Design review of an antibody Fv against a Pseudomonas AraC-family regulator

A helical arginine, next in sequence to a tryptophan, was the most distinctive residue of this site on an AraC-family transcriptional regulator from an unclassified Pseudomonas. None of these binders was made or assayed; all structures and outcomes were computed.

Target sequence: MDTGNAQSDLPAIRLSAWQLCRAKQLIEAHLDEPLSIAWLARECSLSRCHFSCAFHGSTGVSPHQWLTRARLARARNLLLAGNSVAAVACACGFNDQAHFARVFSRWQGLAPSRWRSAQQLDG

Starting Fv: VH: EVQLVESGGGLVQPGGSLRLSCATSGYTVGNYRSHWMRQAPGKGLEWVAGIGINGVDTSYADSVKGRFTISVDKSKNTLYLQMNSLRAEDTAVYYCARDGNGGRGGFYVGPDVWGQGTLVTVSS VL: DIQMTQSPSSLSASVGDRVTITCRASQDIYHDLNWYQQKPGKAPKLLIYYADSLQSGVPSRFSGSGSGTDYTLTISSLQPEDFATYYCQQDDRDPLTFGAGTKVEIK

Predicted starting complex, target first:
């Protein structure tokens, strides 16, 4: 996401501060299991479409992108703590180790075990 | 601004070789995944090869494995595609593309900036 | 390999119409789907990435949705400059694969 506000057909809509905080908390609480955007929207008393647009207006990214980033943040911490790649995949809501490795590699630039080794060399 | 410019296309006989170059500017090529895509005349888009950050983790479409090699020269900020044992079905416009994933902790974007393409024609 | 089935292969619509293009993956691609616009003689341009994120500089009449195997590109009010071929592309795993394309013609 290079520029946050290239669209101008409609006024940018945002979540309220409370809705945004709740959405982030719910995402964080459900990193290890499937999370429906429709369900998350209902928890904020919004339709799915309104929630997705407002979440993007507030954060600059979609709920799906936010969820994946949050899962990978947890994954990095668990990898550095010494957990196996298989255990990390499961703990972060990935269906299997191969899926986790693909997502991690695309987002982090290195496969999980190689990334961990590189971090330990850098400190 | 981010730019990618392909060169090295041309007419070649079956069994011949070509090396395509993709001069990149506005970013450091080794910090991003890079791709070669192609499009045969009048046909759809096809992925050919990819290379990961720092020039590691190469991958290839089955149709080109063993014949094509993707590489990066970080000192020249240039992506390459070495094409050997060319066949008529390799005739296409070849595009290079940057994967907009900037590495650790960034938001994922995917192949976001493409070059203008260079035509490779394989015919006797 | 993941096959991407894109429909329709072509369509004609009037300026102002709502246009919907669909793309189905042969297996779950976990929201890792991009949409491209390509005009004759030009390189593809990224419109939507990660299924529902609008690329910078792309008009807000374009939107993406979907999950799992089923994804949709919507143009809410078709404009004359939207005459092009549209491709979906999964980026979940190598080999990256594209749909066959949808040619949109303005009546």
């Amino acid at each position: 996401m290079d520029t946050g506000n290239a669209q101008s057909d409609l006024p940018a809509i945002r979540l309220s501060a409370w809705q945004l905080c709740r959405a982030k908390q719910l995402i964080e609480a459900h990193l290890d299991e499937p999370l429906s955007i429709a369900w998350l929207a209902r928890e904020c008393s919004l339709s799915r479409c309104h929630f997705s647009c407002a979440f993007h207006g507030s954060t600059g990214v979609s709920p799906h992108q936010w969820l994946t980033r949050a899962r990978l943040a947890r994954a990095r911490n668990l990898l550095l703590a010494g957990n196996s790649v298989a255990a990390v995949a499961c703990a972060c809501g990935f269906n299997d180790q191969a899926h986790f490795a693909r997502v991690f590699s695309r987002w982090q630039g290195l496969a999980p075990s190689r990334w961990r080794s590189a971090q330990q060399l850098d400190g | 601004e981010v730019q990618l410019v392909e060169s090295g296309g041309g007419l070649v006989q079956p069994g011949g070789s070509l090396r395509l170059s993709c001069a990149t500017s506005g970013y450091t090529v080794g910090n991003y995944r890079s791709h070669w895509m192609r499009q045969a005349p009048g046909k759809g888009l096809e992925w050919v090869a990819g290379i990961g950050i720092n020039g590691v983790d190469t991958s290839y479409a089955d149709s080109v494995k063993g014949r094509f090699t993707i590489s990066v020269d970080k000192s020249k900020n240039t992506l390459y595609l070495q094409m050997n044992s060319l066949r008529a079905e390799d005739t296409a416009v070849y595009y290079c593309a940057r994967d907009g994933n900037g590495g650790r902790g960034g938001f994922y974007v995917g192949p976001d900036v493409w070059g203008q393409g260079t035509l490779v024609t394989v015919s006797s | 390999d993941i096959q991407m089935t894109q429909s329709p292969s072509s369509l004609s619509a009037s300026v102002g119409d709502r246009v919907t293009i669909t793309c189905r993956a042969s297996q779950d691609i976990y929201h890792d789907l991009n949409w491209y616009q390509q005009k004759p003689g030009k390189a593809p341009k990224l419109l939507i990435y990660y299924a529902d994120s609008l690329q910078s500089g792309v008009p807000s009449r374009f939107s993406g949705s979907g999950s799992g195997t089923d994804y949709t590109l919507t143009i809410s009010s078709l404009q004359p400059e939207d005459f092009a071929t549209y491709y979906c592309q999964q980026d979940d795993r190598d080999p990256l694969t594209f749909g066959a394309g949808t040619k949109v013609e303005i009546k």

Numbering runs sequentially along each chain. Binder residues are labelled heavy or light, and all others belong to the target.

That arginine, R106, initially lay against heavy Y108 and the acidic light D91, D92 and D94. Nearby, heavy CDR3 covered Q65 and W107, light CDR1 reached H64 and H99, and heavy D57 paired with R114. Each variant was built on and compared with the baseline, the best design up to that point.

Variant 1. Heavy I53→S shortened a side chain resting on G109, light H31→T replaced a hydrogen-bonding partner of H64, and light R93→D reversed a positive charge lying against R102. The calculation disfavored the combination. No reliable binding geometry emerged, so it was unclear whether lost packing had outweighed any relief of charge repulsion.

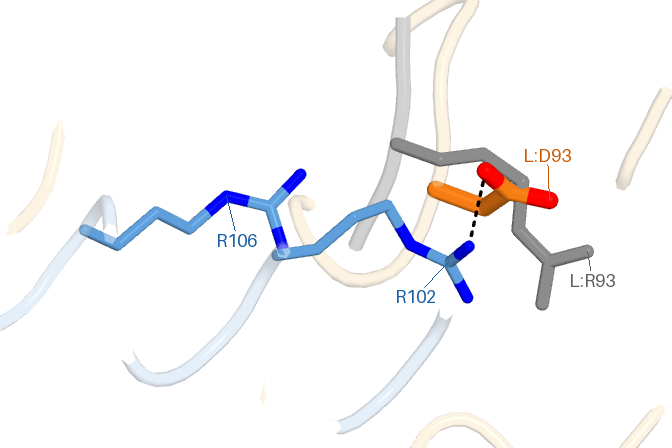
Light R93→D near R102 and R106, with the old side chain gray, the new one orange and target residues blue. Each close-up shows one of several predicted models, with close polar atoms joined by dashes; the description keeps to bonds found in a majority of the models.

Variant 2. Light Y30→F removed a hydroxyl bonded to N95, light D32→Y enlarged a residue that grazed R106, and light D94→T removed a salt bridge to R106. This variant ranked higher, and all three mutations entered the baseline. Light F30 stayed on H99 and light T94 made no lasting contact, while light Y32 packed against V103 and R106 and hydrogen-bonded to R106 and W107. A ring with a polar tip plausibly suited this mixed surface, though its contribution was not isolated.

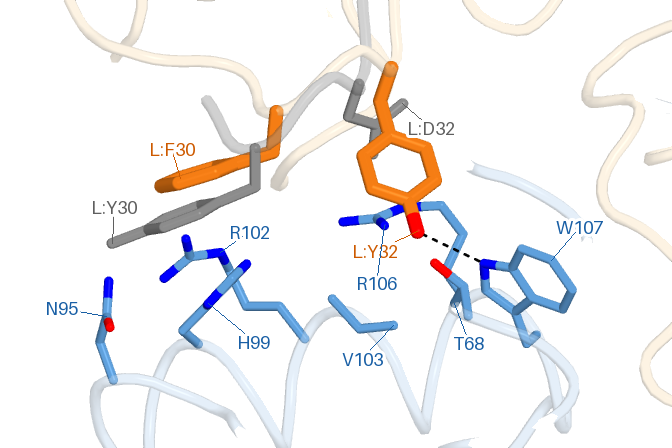
Light D32→Y and Y30→F with target N95, H99, V103, R106 and W107.

Variant 3. Heavy G103→A added a methyl near W107 and Q108, heavy Y108→W enlarged the ring on R106 and W107, and light F30→Y restored a hydroxyl beside H99. The result was expected to be a weaker binder. Yet heavy W108 and light Y30 kept the existing contacts, heavy A103 leaned on Q108, and new backbone hydrogen bonds reached W107 and G109. The contacts did not explain the decline.

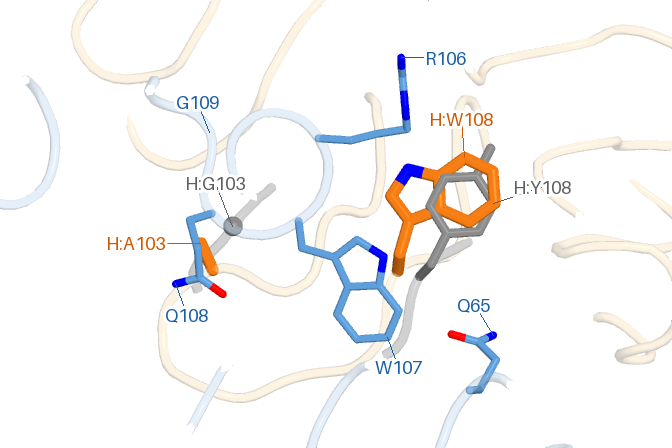
Heavy Y108→W and G103→A with target Q65, R106, W107 and Q108.

Variant 4. Heavy G106→V added bulk at the edge of R69 and W107, while heavy Y108→H and light Y32→R replaced the tyrosines engaging R106 and W107. The set was predicted to be severely damaging, and the Fv could not be placed reliably. Repulsion between light R32 and R106 was one possible cause.

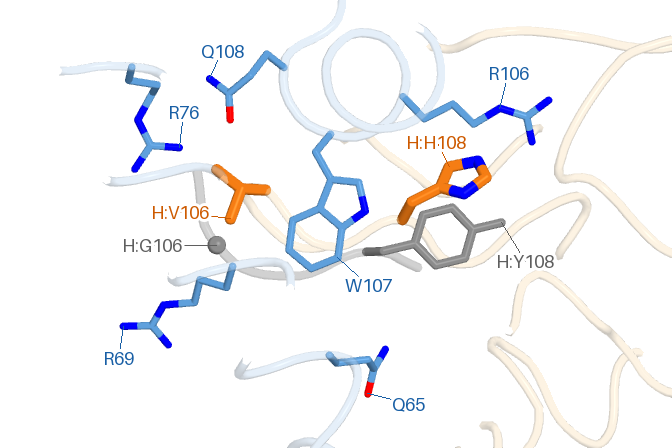
Heavy Y108→H and G106→V with target Q65, R69, R106 and W107.

Variant 5. Heavy F107→L removed a ring spanning V61, Q65, W66, R69 and W107. Light D92→W replaced an acid bridging R102 and R106, and light R93→E reversed the charge against R102. The variant ranked far lower. Its pose was uncertain, but the new glutamate may have been a poor substitute for the aspartate between the arginines.

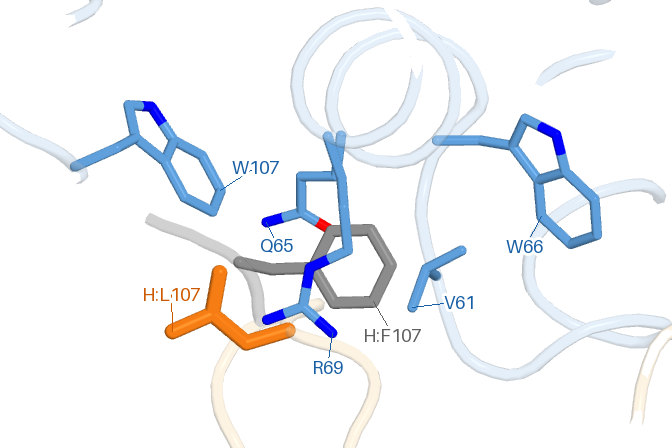
Heavy F107→L with target V61, Q65, W66, R69 and W107.

Variant 6. Heavy F107→L was repeated at that patch, with heavy G52→W at the fringe of G109 and light D92→R at the salt bridges to R102 and R106. The calculation strongly disfavored it and gave no dependable pose. Placing an arginine between two others was a likely liability, although the added tryptophan could also have crowded the interface.

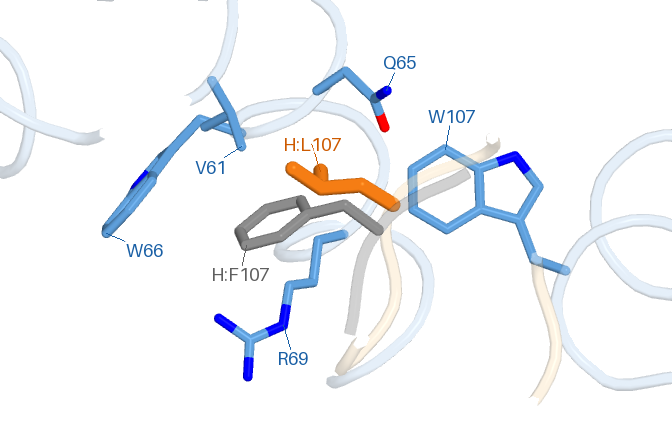
Heavy F107→L near target V61, Q65, R69 and W107, with the variant overlaid on the baseline pose.

Variant 7. Heavy I53→F altered the packing on G109 and L110, heavy D57→S removed the salt bridge to R114, and light Y49→F changed a framework residue skimming Q65. By the score, this design was inferior. Heavy F53 retained only G109, heavy S57 found no steady partner, and heavy F107 left W66, while light F49 remained marginal. The missing charge pair probably contributed.

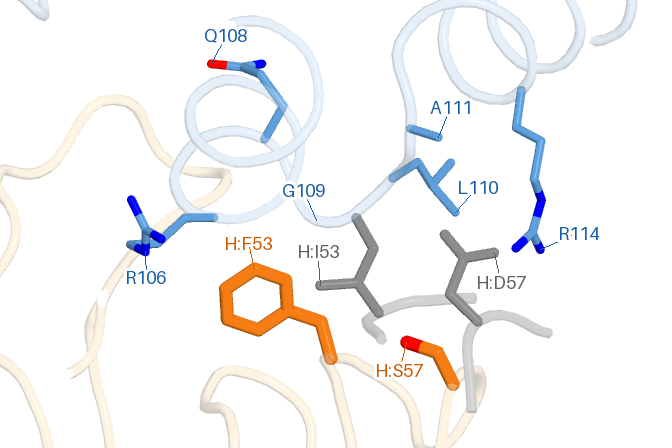
Heavy I53→F and D57→S with target G109, L110 and R114.

Variant 8. Light F30→Y changed the ring on H99, light Y32→L the ring on V103, R106 and W107, and light D92→S the acid between R102 and R106. A much weaker binder was predicted. Light L32 held only R106, light S92 scarcely reached either arginine, and heavy I53 slipped off G109. Gains elsewhere, including light Y30 on R102 and light Y50 on T68 and W107, apparently could not offset the losses around R106.

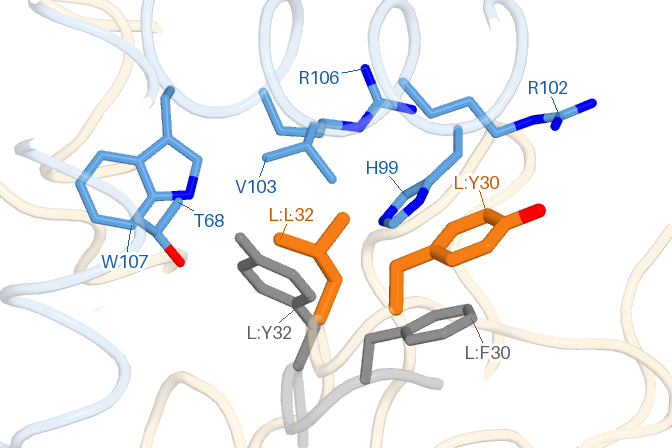
Light Y32→L and F30→Y with target H99, R102, V103, R106 and W107.

Variant 9. Heavy N31→D changed a residue with no stable contact, heavy F107→M replaced the ring spanning V61 through R69 and W107, and light Y50→F removed a hydroxyl from the ring on H64 and Q65. The calculation favored the set, which became the baseline. Light F50 kept its packing, heavy D31 stayed free, heavy M107 only brushed the target, and heavy I53 lost L110. These thinner contacts left the gain unexplained, but suggested that the heavy F107 ring was dispensable.

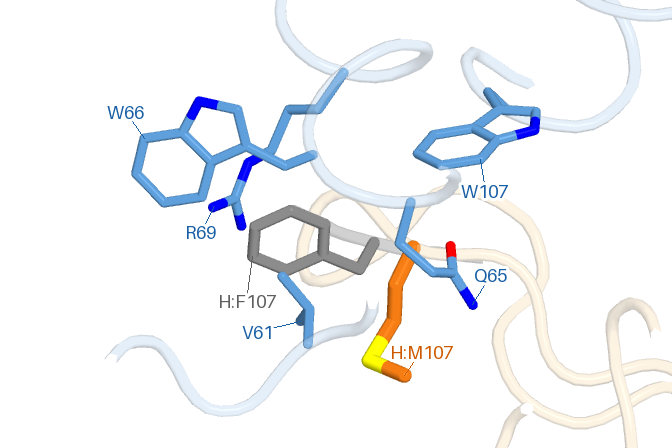
Heavy F107→M with target V61, Q65, W66, R69 and W107.

Variant 10. Heavy G102→A replaced a glycine grazing R106, heavy G106→D another grazing R69 and W107, and light F30→L the ring on H99. The mutations were predicted to be tolerated, with essentially no change in rank, and were not carried forward. Heavy A102 had no steady contact, heavy D106 made a backbone hydrogen bond with R69, and light L30 still covered H99, where an aliphatic partner seemed adequate.

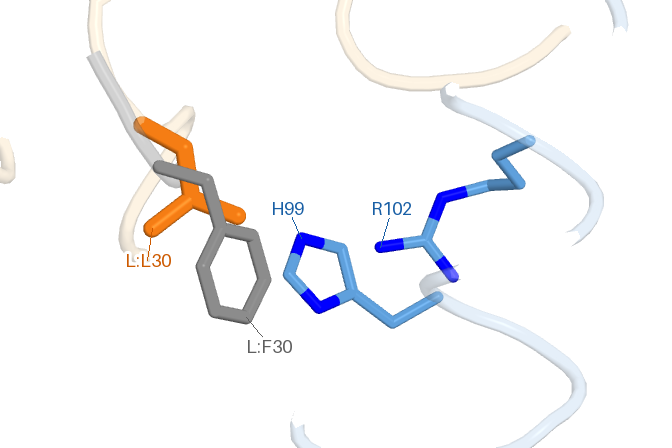
Light F30→L with target H99 and R102.

Variant 11. Heavy G102→K lengthened the residue near R106, heavy R104→G removed a side chain without a steady partner, and light D52→E extended an acid just within reach of S62 and H64. Superior by the score, this variant became the baseline. Heavy G104 formed a main-chain hydrogen bond with the backbone of W107, light E52 settled against S62, and heavy K102 brushed W107. Glycine's flexibility may have let the loop approach, and glutamate's extra reach may also have helped.

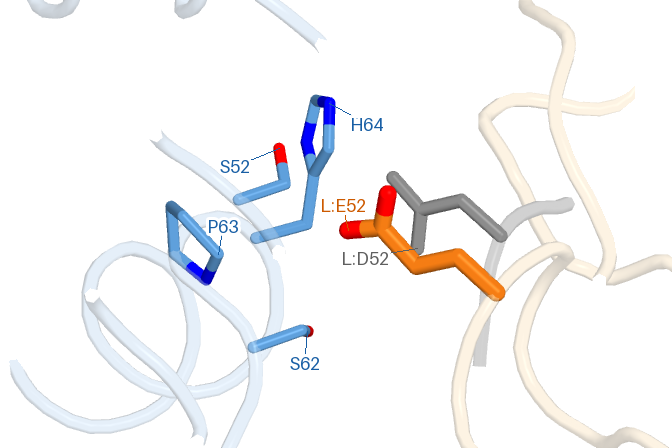
Light D52→E with target S52, S62, P63 and H64.

Variant 12. Light F30→A cut back the ring on H99, light H31→Y exchanged the partner of H64, and light S53→T added a methyl close to S62 and Q65. The design ranked lower. Light Y31 preserved both packing and hydrogen bonding with H64, and light T53 stayed peripheral. Light A30 no longer reached H99, making that lost cover the likeliest cause.

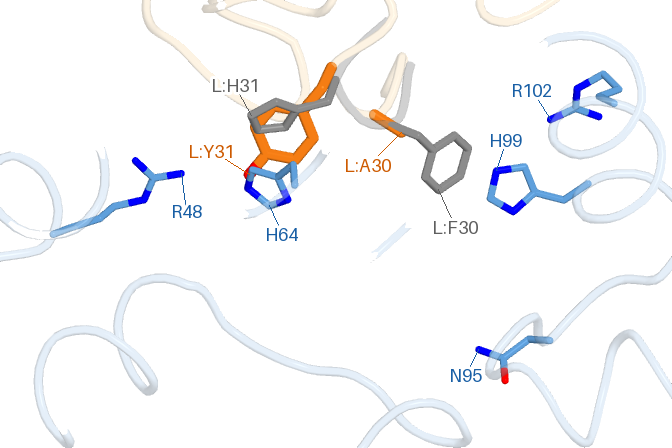
Light H31→Y and F30→A with target H64, N95, H99 and R102.

Variant 13. Light E52→Y replaced the acid on S62, light L54→K charged a position without steady contact, and light R93→Q neutralized the residue against R102. Predicted binding was much weaker. Light Y52 shifted to H64, light K54 remained free, and light Q93 stayed on R102. Heavy N101 gained a hydrogen bond to the R106 backbone while heavy G104 lost its bond to W107, suggesting that the disturbance had spread to the heavy loop.

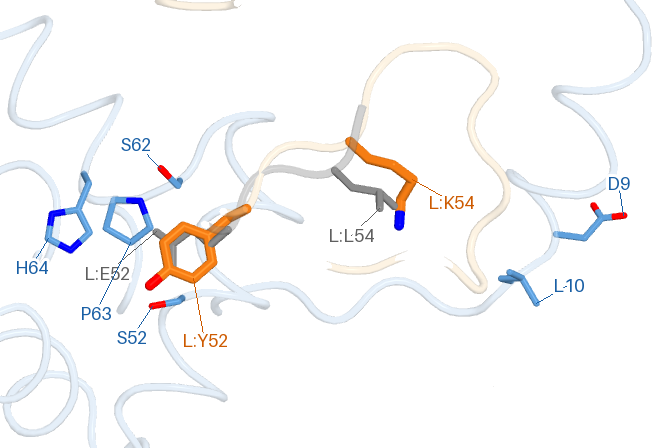
Light E52→Y and L54→K with target D9, S62, P63 and H64.

Variant 14. Heavy Y108→F and light Y32→F stripped the hydroxyls from the rings at R106 and W107, and light F50→A removed the ring on H64 and Q65. This combination was strongly disfavored by the calculation. Heavy F108 spread onto T68, L72 and V103, and light D91 gained a salt bridge to R106. However, light F32 lost its hydrogen bond to W107, light A50 lost H64, and light D92 lost its backbone bond to R106. Those specific interactions seemed to matter more than broader packing.

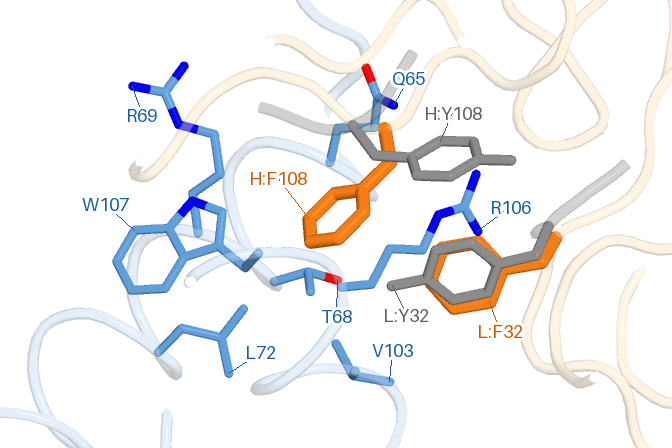
Heavy Y108→F and light Y32→F with target T68, L72, V103, R106 and W107.

Variant 15. Heavy R33→Q removed a positive charge near R106, light H31→K replaced the histidine bonded to H64, and light Y49→R put a charge at the margin of Q65. It fell far below the baseline in rank. Heavy Q33 reached G109 and the R106 backbone, but light K31 kept only packing with H64, and light R49 had no steady partner. Heavy Y108 also lost its bond to Q65, and light E52 left S62. Added cations may have unsettled this polar stretch.

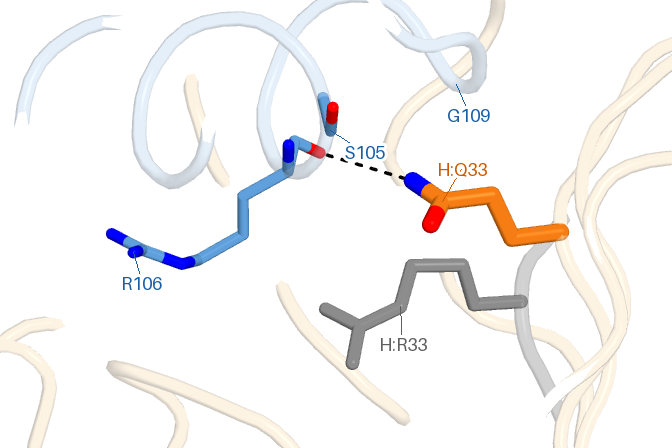
Heavy R33→Q with target S105, R106 and G109.

Variant 16. Light F30→Y added a hydroxyl by H99, light S53→I enlarged a residue skirting S62 and Q65, and light D91→F replaced an acid with a backbone hydrogen bond to R106. The outcome was far inferior by the score. With no trustworthy pose the cause remained open, though a bulky ring may have disrupted the acidic loop facing R106.

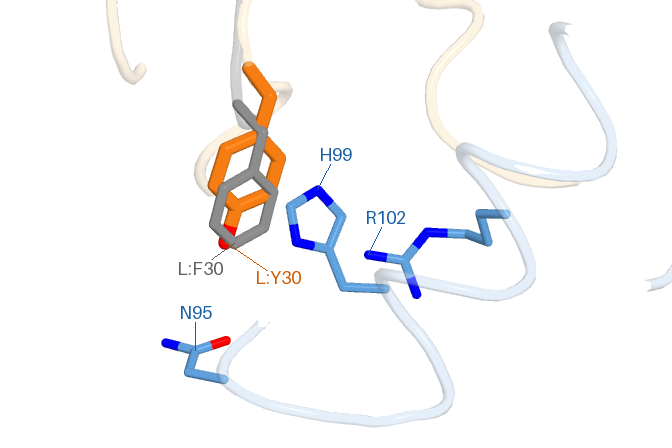
Light F30→Y with target N95, H99 and R102.

Variant 17. Heavy D57→W replaced the partner of R114, heavy G104→H the glycine bonded to W107, and heavy Y108→T the tyrosine contacting Q65, R106 and W107. Together they were predicted to be highly damaging, and no clear binding mode was found. Charge pairing, loop flexibility and aromatic packing may all have suffered.

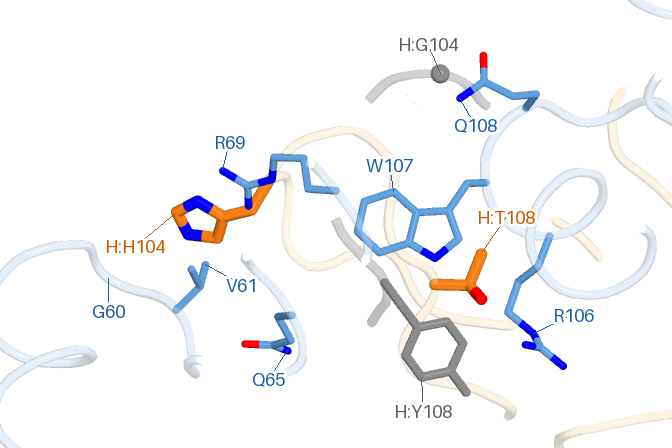
Heavy Y108→T and G104→H with target Q65, R69, R106 and W107.

The best design overall was variant 11, which also carried the mutations of variants 2 and 9. It ranked far higher than the starting Fv, and its interface was predicted with moderate confidence.

Final Fv: VH: EVQLVESGGGLVQPGGSLRLSCATSGYTVGDYRSHWMRQAPGKGLEWVAGIGINGVDTSYADSVKGRFTISVDKSKNTLYLQMNSLRAEDTAVYYCARDGNKGGGGMYVGPDVWGQGTLVTVSS VL: DIQMTQSPSSLSASVGDRVTITCRASQDIFHYLNWYQQKPGKAPKLLIYFAESLQSGVPSRFSGSGSGTDYTLTISSLQPEDFATYYCQQDDRTPLTFGAGTKVEIK

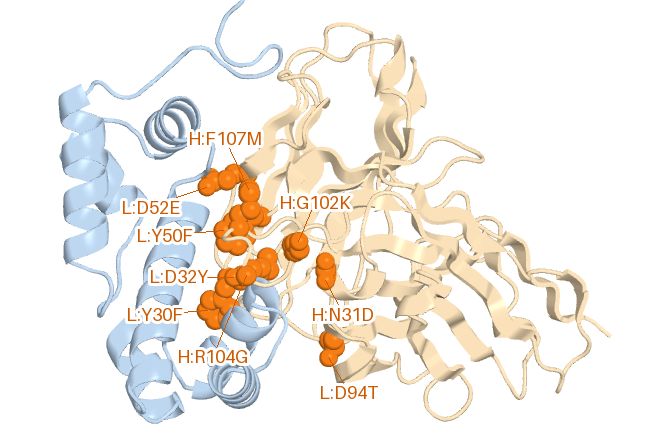
The final complex, with the target pale blue, the binder pale orange and side chains that differ from the start as orange spheres.

Because mutations always came in groups, preferences at single positions remained inferences. At the center, the predictions favored tyrosines at light 32 and heavy 108 against R106 and W107, with light D91 and D92 facing the R102 and R106 pair. Every variant that replaced one of these ranked lower. Around them, the favored design used a flexible heavy G104 beside the W107 backbone, acidic heavy D57 for R114, and aliphatic heavy I53 on G109. The light chain supplied a hydrophobe for H99 (phenylalanine or leucine at light 30), hydrogen-bonding light H31 and aromatic light F50 for H64, and light E52 for S62.

The predictions argued against shrinking the central tyrosines or stripping their hydroxyls, replacing the acids at light 91, light 92 or heavy 57, and adding light-chain cations beside R106 or H64. Removing the apparent charge conflicts at heavy R33 and light R93 never helped in the combinations tried, and extra contacts alone were a poor guide to predicted binding.